The site on this DUF4279 domain-containing protein from Burkholderiales posed a mixed chemical problem. Its strands presented aromatic and aliphatic side chains alongside exposed backbone, while aspartates lay among them and in the neighbouring loops. A nanobody had to cover the nonpolar surface without leaving buried polar groups short of partners.

Target sequence: MQRHTLYAYVDGSDLEVVAASIEERLLLLAAAPGWVTSSPTVVNQKANVPGCRPGDLPDWDLGINLALPDPGAEPDGWFSDVERIAGQLAKLHAAFGREFVIGIADNVRGIAEDLFFIESDAPDLDRLRSAIGVRGG

Starting nanobody: QLQLQESGPGLVKPSETLSLTCTVSGGSVRIRRVYWGWIRQPPGKGLEWIGHINYYGFTYYEPSLENRVTISVDTSKNQFSLKLSSVTAADTAVYYCARIDTLVNAMHRGQGTLVTVSS

This is the structural model for those sequences.
């Protein structure tokens, strides 16, 4: 079982206007060659929740997952995958005015943690590396 | 370490409002892709989901309870709460607060607090 998954999702669930456009851009990114660790997976999942009324915002996950190597087993250049995702999210922020949250899901501990936000067109990649908490990152 | 702690009165009179608070430590209530929820276990019965609230403030309640339940978050105190109005003896249960991590399909819950509804 993969222990750590980086997730990078749109902040907010009011996505009706932008979701198709954002998903299309993320699919192009994921299909591109050159991923060091693994190809990322695009997530676009709108949940039906009992008790929602017309006009309520749904639960909506829109973004990208990247399987992370175990600490100490990272292939050379692995962090370039994270930089590549962050760079594309910064372009999407500029294009659509949406922010993104980046975090790590730990499947062994059973917990996810939001660690970094894309809220400008020039994210601080050194801070992102530190927030991810991996050696060499 | 993430910890969740329930607090509130252990005894509530019929027709009044049950009010509980969950204090979160070792992590923030302001986290995406997490539901902050309440569950209960009536004596001799299984666990019952009451409801939860997401990061954006939207609440999701068990349909049979939705007219009596309110869940809210106080980010300044790193707490979330349950109010259940018009209680009866059927609402006597051990109440647990919980963090539900949707990405890893895991639940982290507190120790629970017994609430008795009695005259």
């Amino acid at each position: 079982m993969q222990r750590h998954t980086l997730y990078a999702y749109v902040d907010g669930s009011d996505l009706e206007v932008v979701a198709a456009s954002i998903e299309e851009r993320l699919l192009l990114l994921a299909a591109a060659p050159g991923w060091v660790t693994s190809s990322p997976t695009v997530v676009n999942q709108k949940a039906n929740v009992p008790g929602c009324r017309p006009g309520d915002l749904p639960d909506w996950d829109l973004g990208i997952n990247l399987a992370l190597p175990d600490p100490g087993a990272e292939p050379d250049g692995w962090f370039s995958d994270v930089e590549r995702i962050a760079g594309q999210l910064a372009k999407l922020h500029a294009a659509f005015g949406r922010e993104f949250v980046i975090g790590i899901a730990d499947n062994v501990r059973g917990i996810a943690e939001d660690l970094f936000f894309i809220e400008s067109d020039a994210p601080d990649l050194d801070r992102l590396r530190s927030a991810i908490g991996v050696r060499g990152g | 370490q993430l910890q969740l702690q329930e607090s509130g009165p252990g005894l509530v009179k019929p027709s009044e409002t049950l009010s509980l608070t969950c204090t979160v430590s070792g992590g923030s209530v302001r986290i995406r892709r997490v539901y902050w929820g309440w569950i209960r276990q009536p004596p001799g019965k299984g666990l019952e989901w009451i409801g939860h609230i997401n990061y954006y403030g939207f609440t999701y309640y068990e349909p049979s309870l939705e007219n009596r339940v309110t869940i809210s978050v106080d980010t300044s105190k790193n707490q979330f709460s349950l109010k259940l109005s018009s209680v009866t003896a059927a609402d006597t249960a051990v109440y647990y607060c919980a963090r539900i991590d949707t990405l890893v399909n895991a639940m982290h819950r507190g120790q629970g607090t017994l609430v008795t509804v009695s005259s």

Nothing was tested at the bench; all structures and binding outcomes were computed. Residues are numbered sequentially along each chain, not by an antibody scheme, and every replacement was made in the binder.

## Mutant 1: Ile31Leu/Val104Thr

Ile31Leu/Val104Thr altered two binding loops. In CDR1, Ile31 had rested against target Glu113 and Asp114; in CDR3, Val104 had met target Ala105, Asn107, Gly110 and Ile111. Swapped into the starting design, the pair impaired predicted binding. No reliable pose emerged. Threonine's hydroxyl may have suited the site poorly, but neither replacement was tried alone.

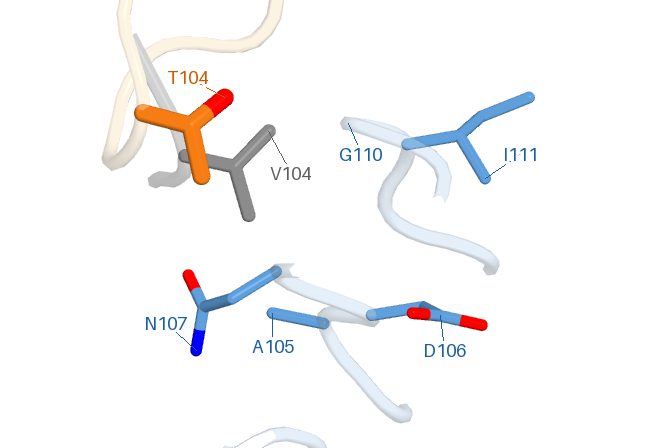
Val104Thr laid onto the earlier pose, with the old side chain gray, the new one orange, and target Ala105, Asn107, Gly110 and Ile111 blue. In every panel, a dashed line is a polar contact in that particular model; the text follows the consensus of the predictions, so the two can differ.

## Mutant 2: Asp101Ile

Asp101Ile replaced a CDR3 aspartate that touched target Ile111 and hydrogen-bonded to the backbone of target Ala112. The binder was predicted to stick less tightly, and its placement was uncertain. Isoleucine's side chain cannot hydrogen-bond, which probably outweighed any extra nonpolar contact.

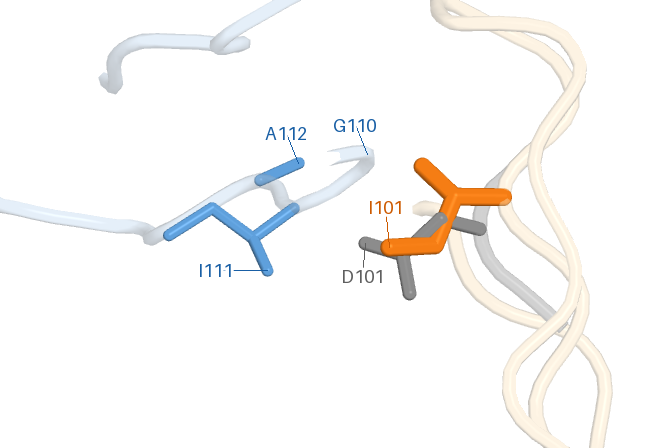
Asp101Ile beside target Gly110, Ile111 and Ala112.

## Mutant 3: Tyr56Arg

Tyr56Arg put a positive charge in CDR2, where the tyrosine had lain against target Gly12, hydrogen-bonding to its backbone and to target Asp11. This mutant bound more loosely in the prediction. Its contacts were unresolved, but a nearby acid was apparently not enough to make arginine a substitute for the ring.

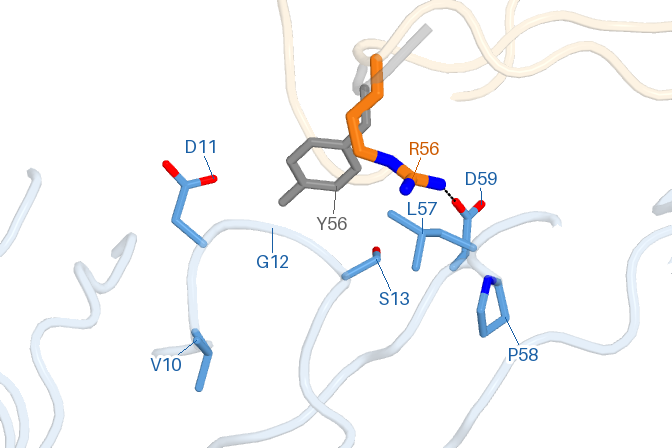
Tyr56Arg with target Asp11, Gly12 and Ser13.

## Mutant 4: Arg32Ile

Arg32Ile removed a CDR1 arginine that formed salt bridges with target Asp11 and Asp114 and leaned on target Val101 and Phe117. Grafting it onto the starting design improved the modelled grip, and it was carried forward.

Ile32 kept the backbone hydrogen bond to target Asp114 and settled against target Tyr7, Tyr9 and Val101. Target Asp11 found new partners, a salt bridge from binder Arg30 and a hydrogen bond from binder Tyr55. Isoleucine probably fitted the hydrophobic patch better, while other side chains took over the polar work.

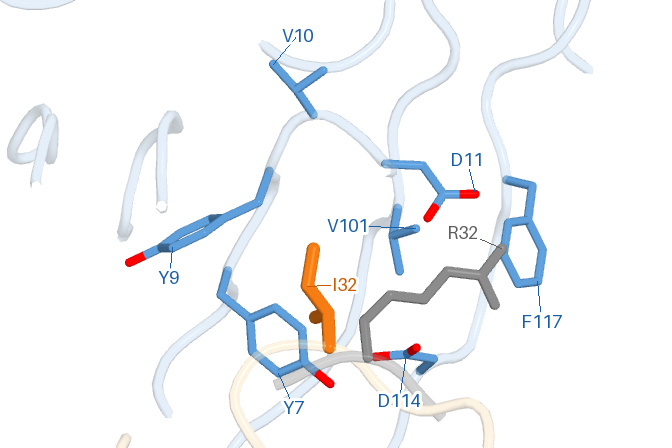
Arg32Ile among target Tyr7, Tyr9, Asp11, Val101 and Asp114.

## Mutant 5: Leu103Tyr

Leu103Tyr enlarged a CDR3 residue that sat against target Tyr7 and Ala105 in the best design so far. Its effect was to reduce predicted binding. No dependable structure resulted; the longer, rigid ring may have crowded a space that accommodated leucine.

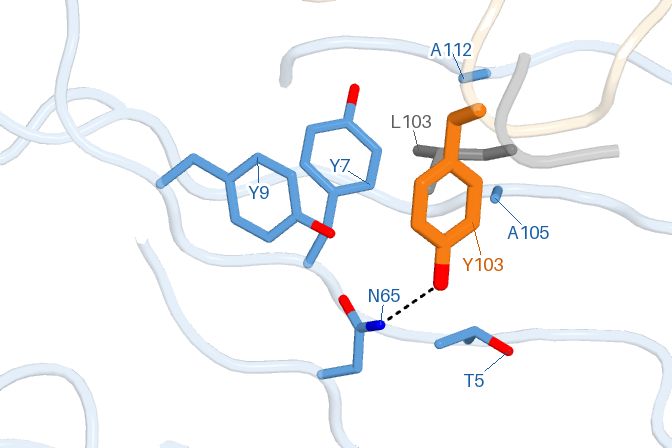
Leu103Tyr near target Tyr7, Tyr9 and Ala105.

## Mutant 6: Arg99Thr

Arg99Thr shortened a CDR3 residue that lay along target Ile111 and hydrogen-bonded to the backbone of target Ala112. Introduced into the best design so far, it severely impaired computed binding. The binder could not be placed with confidence, and threonine was probably too short to reach that backbone.

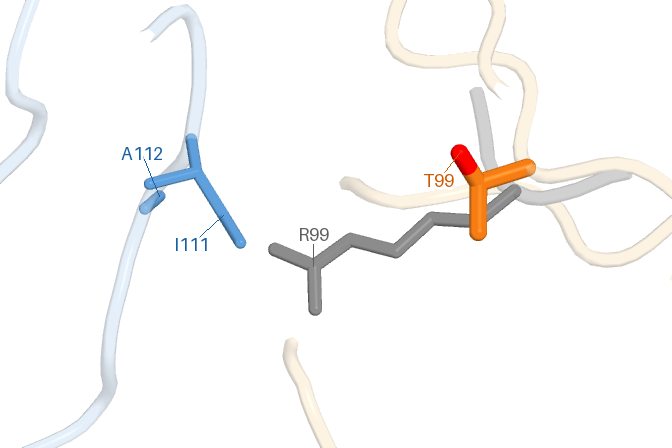
Arg99Thr laid onto the earlier pose beside target Ile111 and Ala112.

## Mutant 7: Arg99Val/His108Trp

Arg99Val/His108Trp changed the same arginine, at target Ile111 and Ala112, together with a CDR3 histidine that hydrogen-bonded to the backbone of target Gly110. The binder was expected to stick far less tightly and had no settled pose. Losing arginine could have been enough to explain this, so tryptophan's own effect remained unknown.

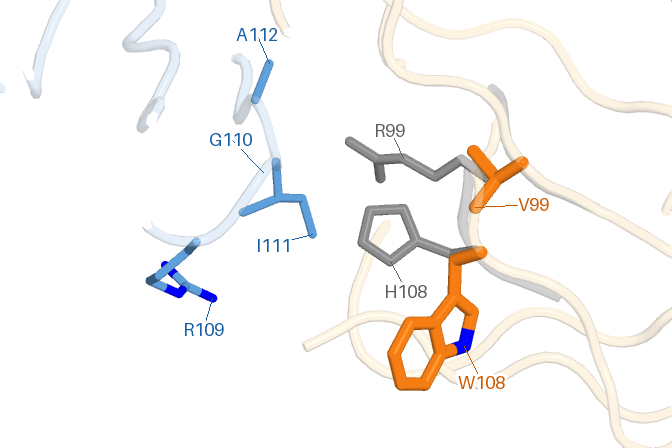
Arg99Val/His108Trp laid onto the earlier pose along target Arg109 to Ala112.

## Mutant 8: Arg99Leu

Arg99Leu placed a larger aliphatic group where arginine had met target Ile111 and the Ala112 backbone. Predicted binding was much looser, with no trustworthy geometry. Taken with threonine and valine, this suggested that nonpolar contact was insufficient here and that arginine's reach and hydrogen-bond donors mattered.

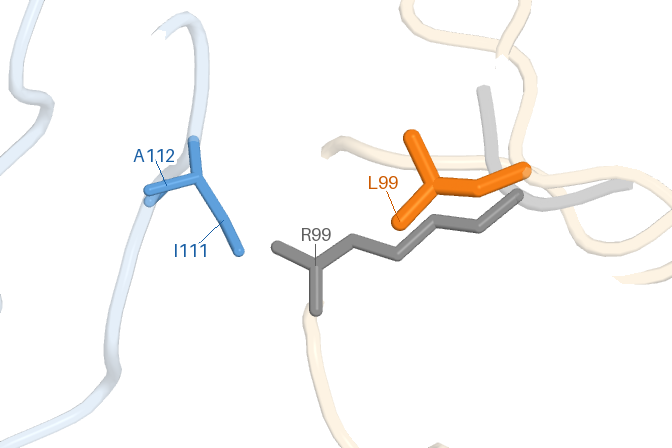
Arg99Leu laid onto the earlier pose with target Ile111 and Ala112.

## Mutant 9: Arg33Asn

Arg33Asn replaced a CDR1 arginine that rested on target Tyr9 and formed a salt bridge with target Asp61. Adding it to the best design so far greatly loosened the modelled grip. New contacts could not be assigned, but short, neutral asparagine presumably supplied neither the charge pairing nor much cover for the ring.

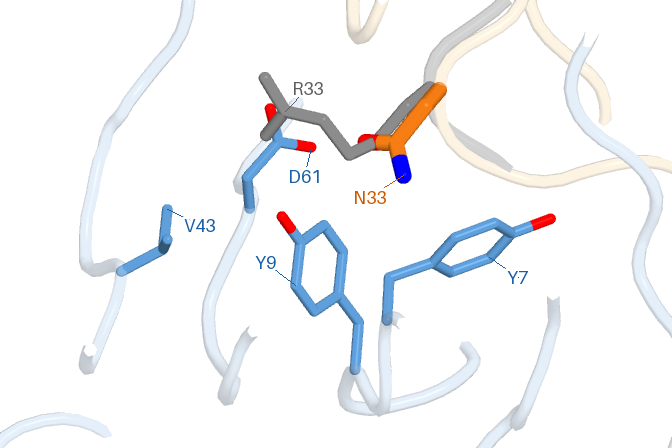
Arg33Asn facing target Tyr7, Tyr9, Val43 and Asp61.

## Mutant 10: Val104Ser

Val104Ser trimmed the CDR3 valine, which by then touched target Asn107, Gly110 and Ile111. It sharply reduced predicted binding and left the pose undetermined. As with the earlier threonine, a hydroxyl had displaced hydrocarbon, suggesting that this position needed nonpolar bulk.

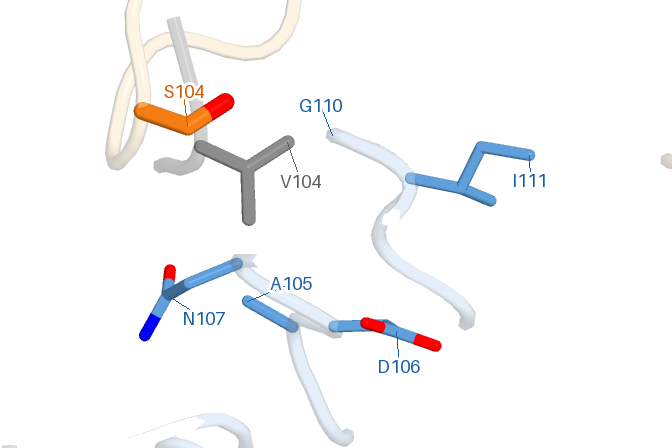
Val104Ser beside target Asn107, Gly110 and Ile111.

## Mutant 11: Arg33Leu/Ala106Asn

Arg33Leu/Ala106Asn changed the arginine facing target Tyr9 and Asp61, and a CDR3 alanine touching target Gly110. Swapped into the best design so far, the pair boosted predicted binding, and both joined Arg32Ile.

Leu33 lacked the salt bridge but contacted target Tyr7 as well as Tyr9 and Asp61. Binder Asn106 added a hydrogen bond to the backbone of target Gly110, and binder His108 gained contact with target Ile111. Leucine may have covered the tyrosines as asparagine at position 33 could not, although the credit could not be divided between the replacements.

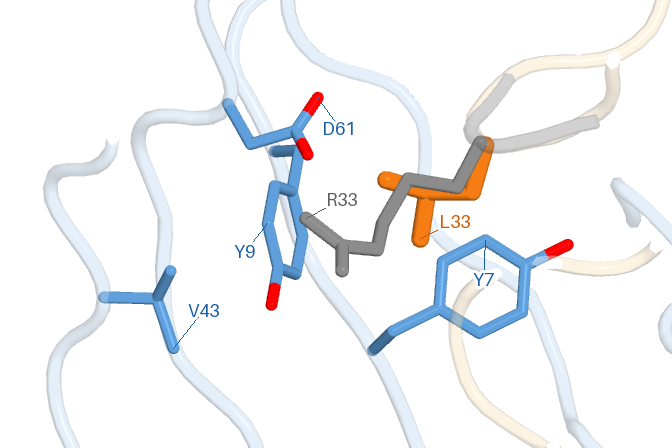
Arg33Leu facing target Tyr7, Tyr9, Val43 and Asp61.

## Mutant 12: Ile32Leu/Tyr55Asp

Ile32Leu/Tyr55Asp reshaped the residue on target Tyr7, Tyr9 and Val101 and replaced the CDR2 tyrosine hydrogen-bonded to target Asp11. The binder was predicted to hold on far less tightly, and no clear arrangement emerged. Repulsion between the aspartates was plausible, as was a poorer fit from leucine's different branching.

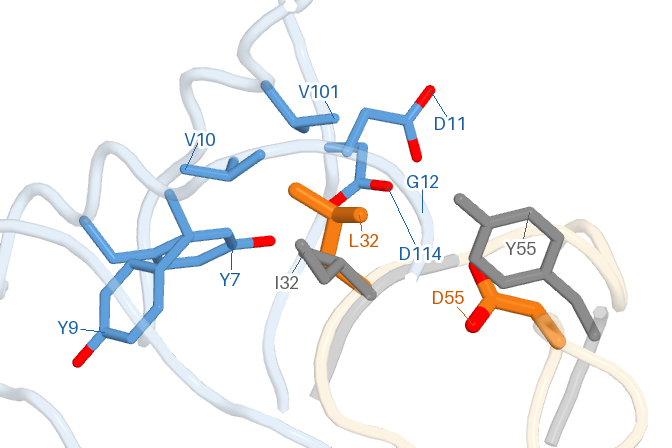
Ile32Leu/Tyr55Asp laid onto the earlier pose with target Tyr7, Tyr9, Asp11 and Val101.

## Mutant 13: Asp101Met

Asp101Met put a flexible, nonpolar chain where aspartate had engaged target Ile111 and the Ala112 backbone. Computed binding was much looser, without a credible pose. Methionine and isoleucine differ in shape yet both fared poorly, pointing to loss of the small polar group as the likely cause.

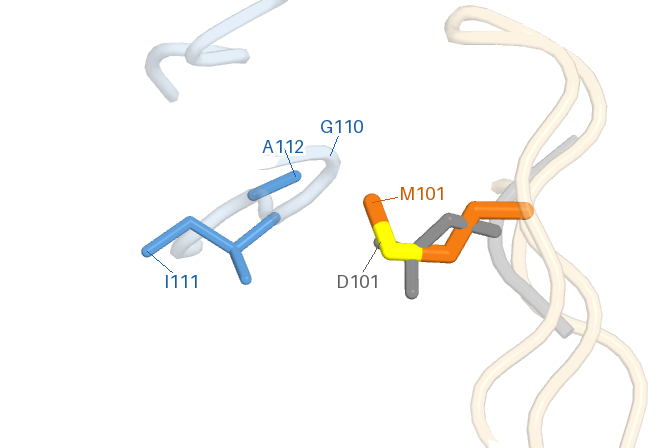
Asp101Met beside target Gly110, Ile111 and Ala112.

## Mutant 14: Phe58Met/Leu103Asp

Phe58Met/Leu103Asp exchanged a CDR2 ring lying across target Val49, Cys52, Leu57, Pro58 and Asp59, and the leucine on target Tyr7 and Ala105. Grafting in the pair greatly weakened the predicted grip. The contacts were uncertain. Burying a charge at binder position 103 was probably costly, though losing the ring may have contributed.

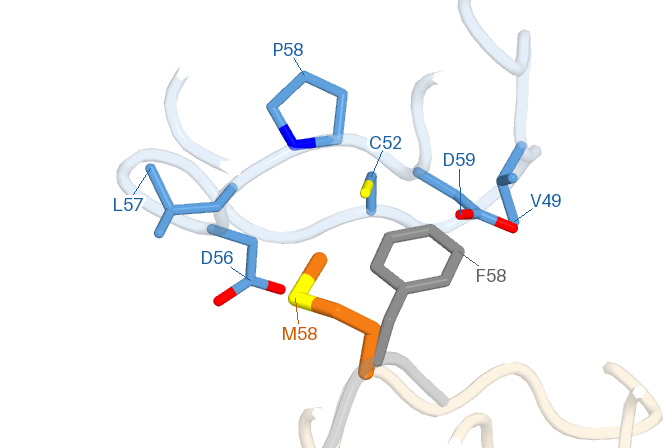
Phe58Met laid onto the earlier pose near target Val49, Cys52, Leu57, Pro58 and Asp59.

## Mutant 15: Arg30Lys

Arg30Lys kept the positive charge of the CDR1 residue paired with target Asp11. Its effect was a large reduction in modelled binding. No firm pose was available to explain this; lysine may have lacked the reach or hydrogen-bond geometry of arginine's flat guanidinium group.

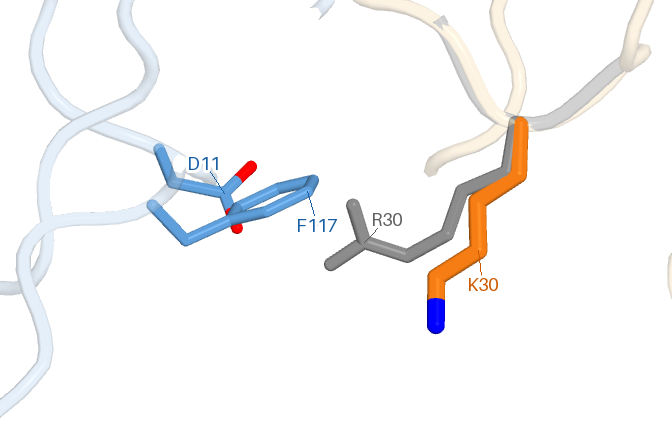
Arg30Lys laid onto the earlier pose with target Asp11 and Phe117.

## Mutant 16: Tyr35Lys

Tyr35Lys introduced a cation where a CDR1 tyrosine had touched and hydrogen-bonded to target Asp59. In the best design so far, it badly impaired predicted binding. Lys35 only grazed target Asp59 and Asp61. Binder Tyr60 gained contact with target Asp59, but binder Arg30 and Tyr55 lost their bonds to target Asp11, suggesting that the ring had helped position the wider interface.

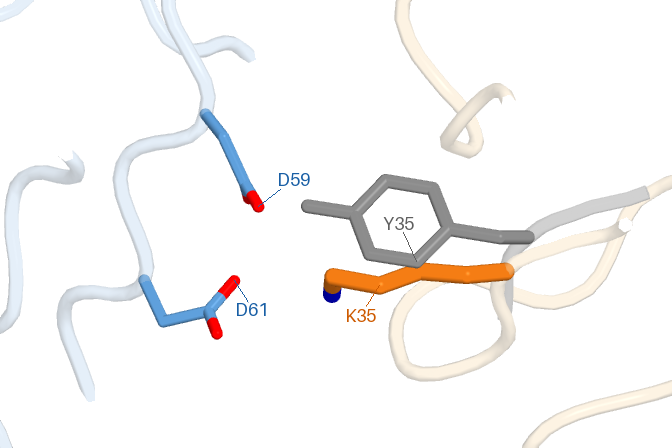
Tyr35Lys near target Asp59 and Asp61.

## Mutant 17: Thr59Arg

Thr59Arg lengthened a CDR2 residue that had made no consistent contact with the target. The binder was predicted to stick more tightly, and the replacement was kept. Arg59 formed a salt bridge with target Asp56, and binder Gly57 gained a backbone-to-backbone hydrogen bond with target Leu57, although binder Phe58 left target Cys52. The gain probably came from reaching a free acid without sacrificing an engaged side chain.

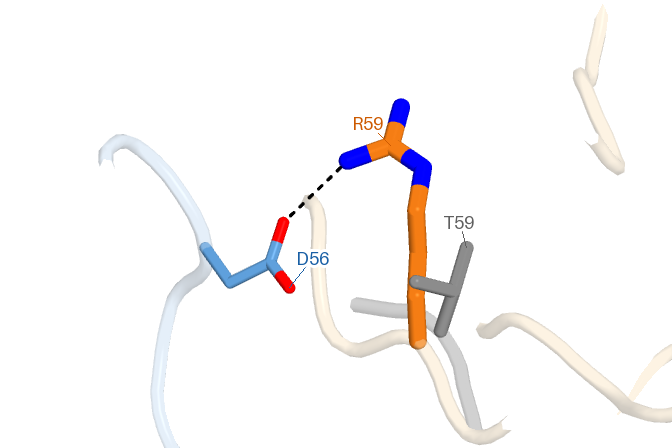
Thr59Arg with target Asp56.

## Mutant 18: Tyr56Ser/Phe58Ser

Tyr56Ser/Phe58Ser removed two CDR2 rings, the first on target Gly12 and Ser13, the second on target Val49, Pro58 and Asp59. This mutant was computed to bind more loosely than the best design so far.

Binder Ser56 hydrogen-bonded to target Ser13, and binder Ser58 to the backbone of target Leu57, Pro58 and Asp59. Binder Tyr60 gained contact with target Asp59, while binder Gly57 lost its backbone bond. The new hydrogen bonds, which compete with water, apparently did not repay these losses.

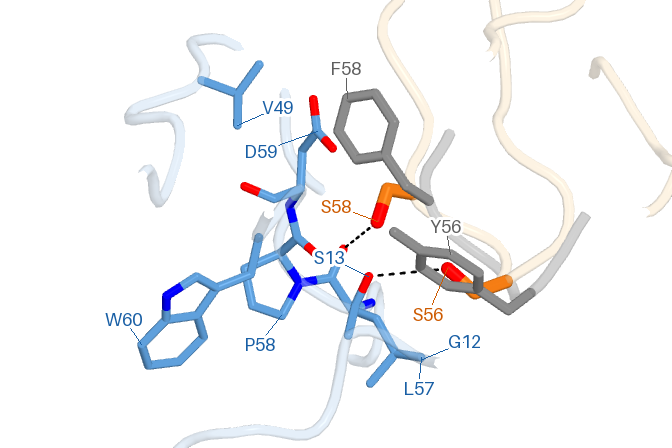
Tyr56Ser/Phe58Ser with target Gly12, Ser13, Val49, Leu57, Pro58 and Asp59.

## The resulting design

The best design overall carried Arg32Ile/Arg33Leu/Thr59Arg/Ala106Asn. It was predicted to bind far better than the start, with a confidently modelled interface.

Final sequence: QLQLQESGPGLVKPSETLSLTCTVSGGSVRIILVYWGWIRQPPGKGLEWIGHINYYGFRYYEPSLENRVTISVDTSKNQFSLKLSSVTAADTAVYYCARIDTLVNNMHRGQGTLVTVSS

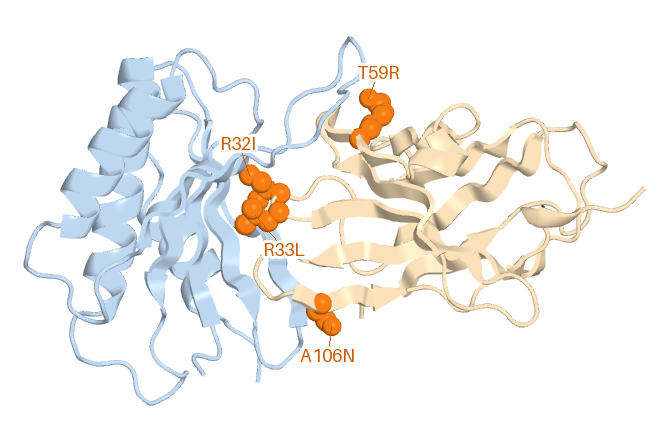
The whole final complex, with the target pale blue, the binder pale orange and side chains that differ from the start as orange spheres.

## What the predictions favored

At the target's Tyr7 and Tyr9, the predictions favored aliphatic binder residues: Ile32, Leu103 and Leu33, the last assessed only alongside Asn106. Along target Gly110 to Ala112, they favored side chains able to hydrogen-bond to backbone, most clearly binder Arg99 and Asp101, accompanied by Asn106 and His108, with nonpolar Val104 nearby.

The target's acids were best served by particular binder partners: Arg30 and Tyr55 for Asp11, Tyr35 for Asp59, and Arg59 for Asp56. Rings at binder positions 56 and 58 were preferred against the target's loops, although position 58 was never varied alone.

The predictions argued against making binder positions 99 or 101 hydrophobic, putting polar groups at 103 or 104, and trading an engaged tyrosine for a cation merely because an acid lay close. Even lysine for Arg30 was disfavored, so shape and reach appeared to matter as much as charge.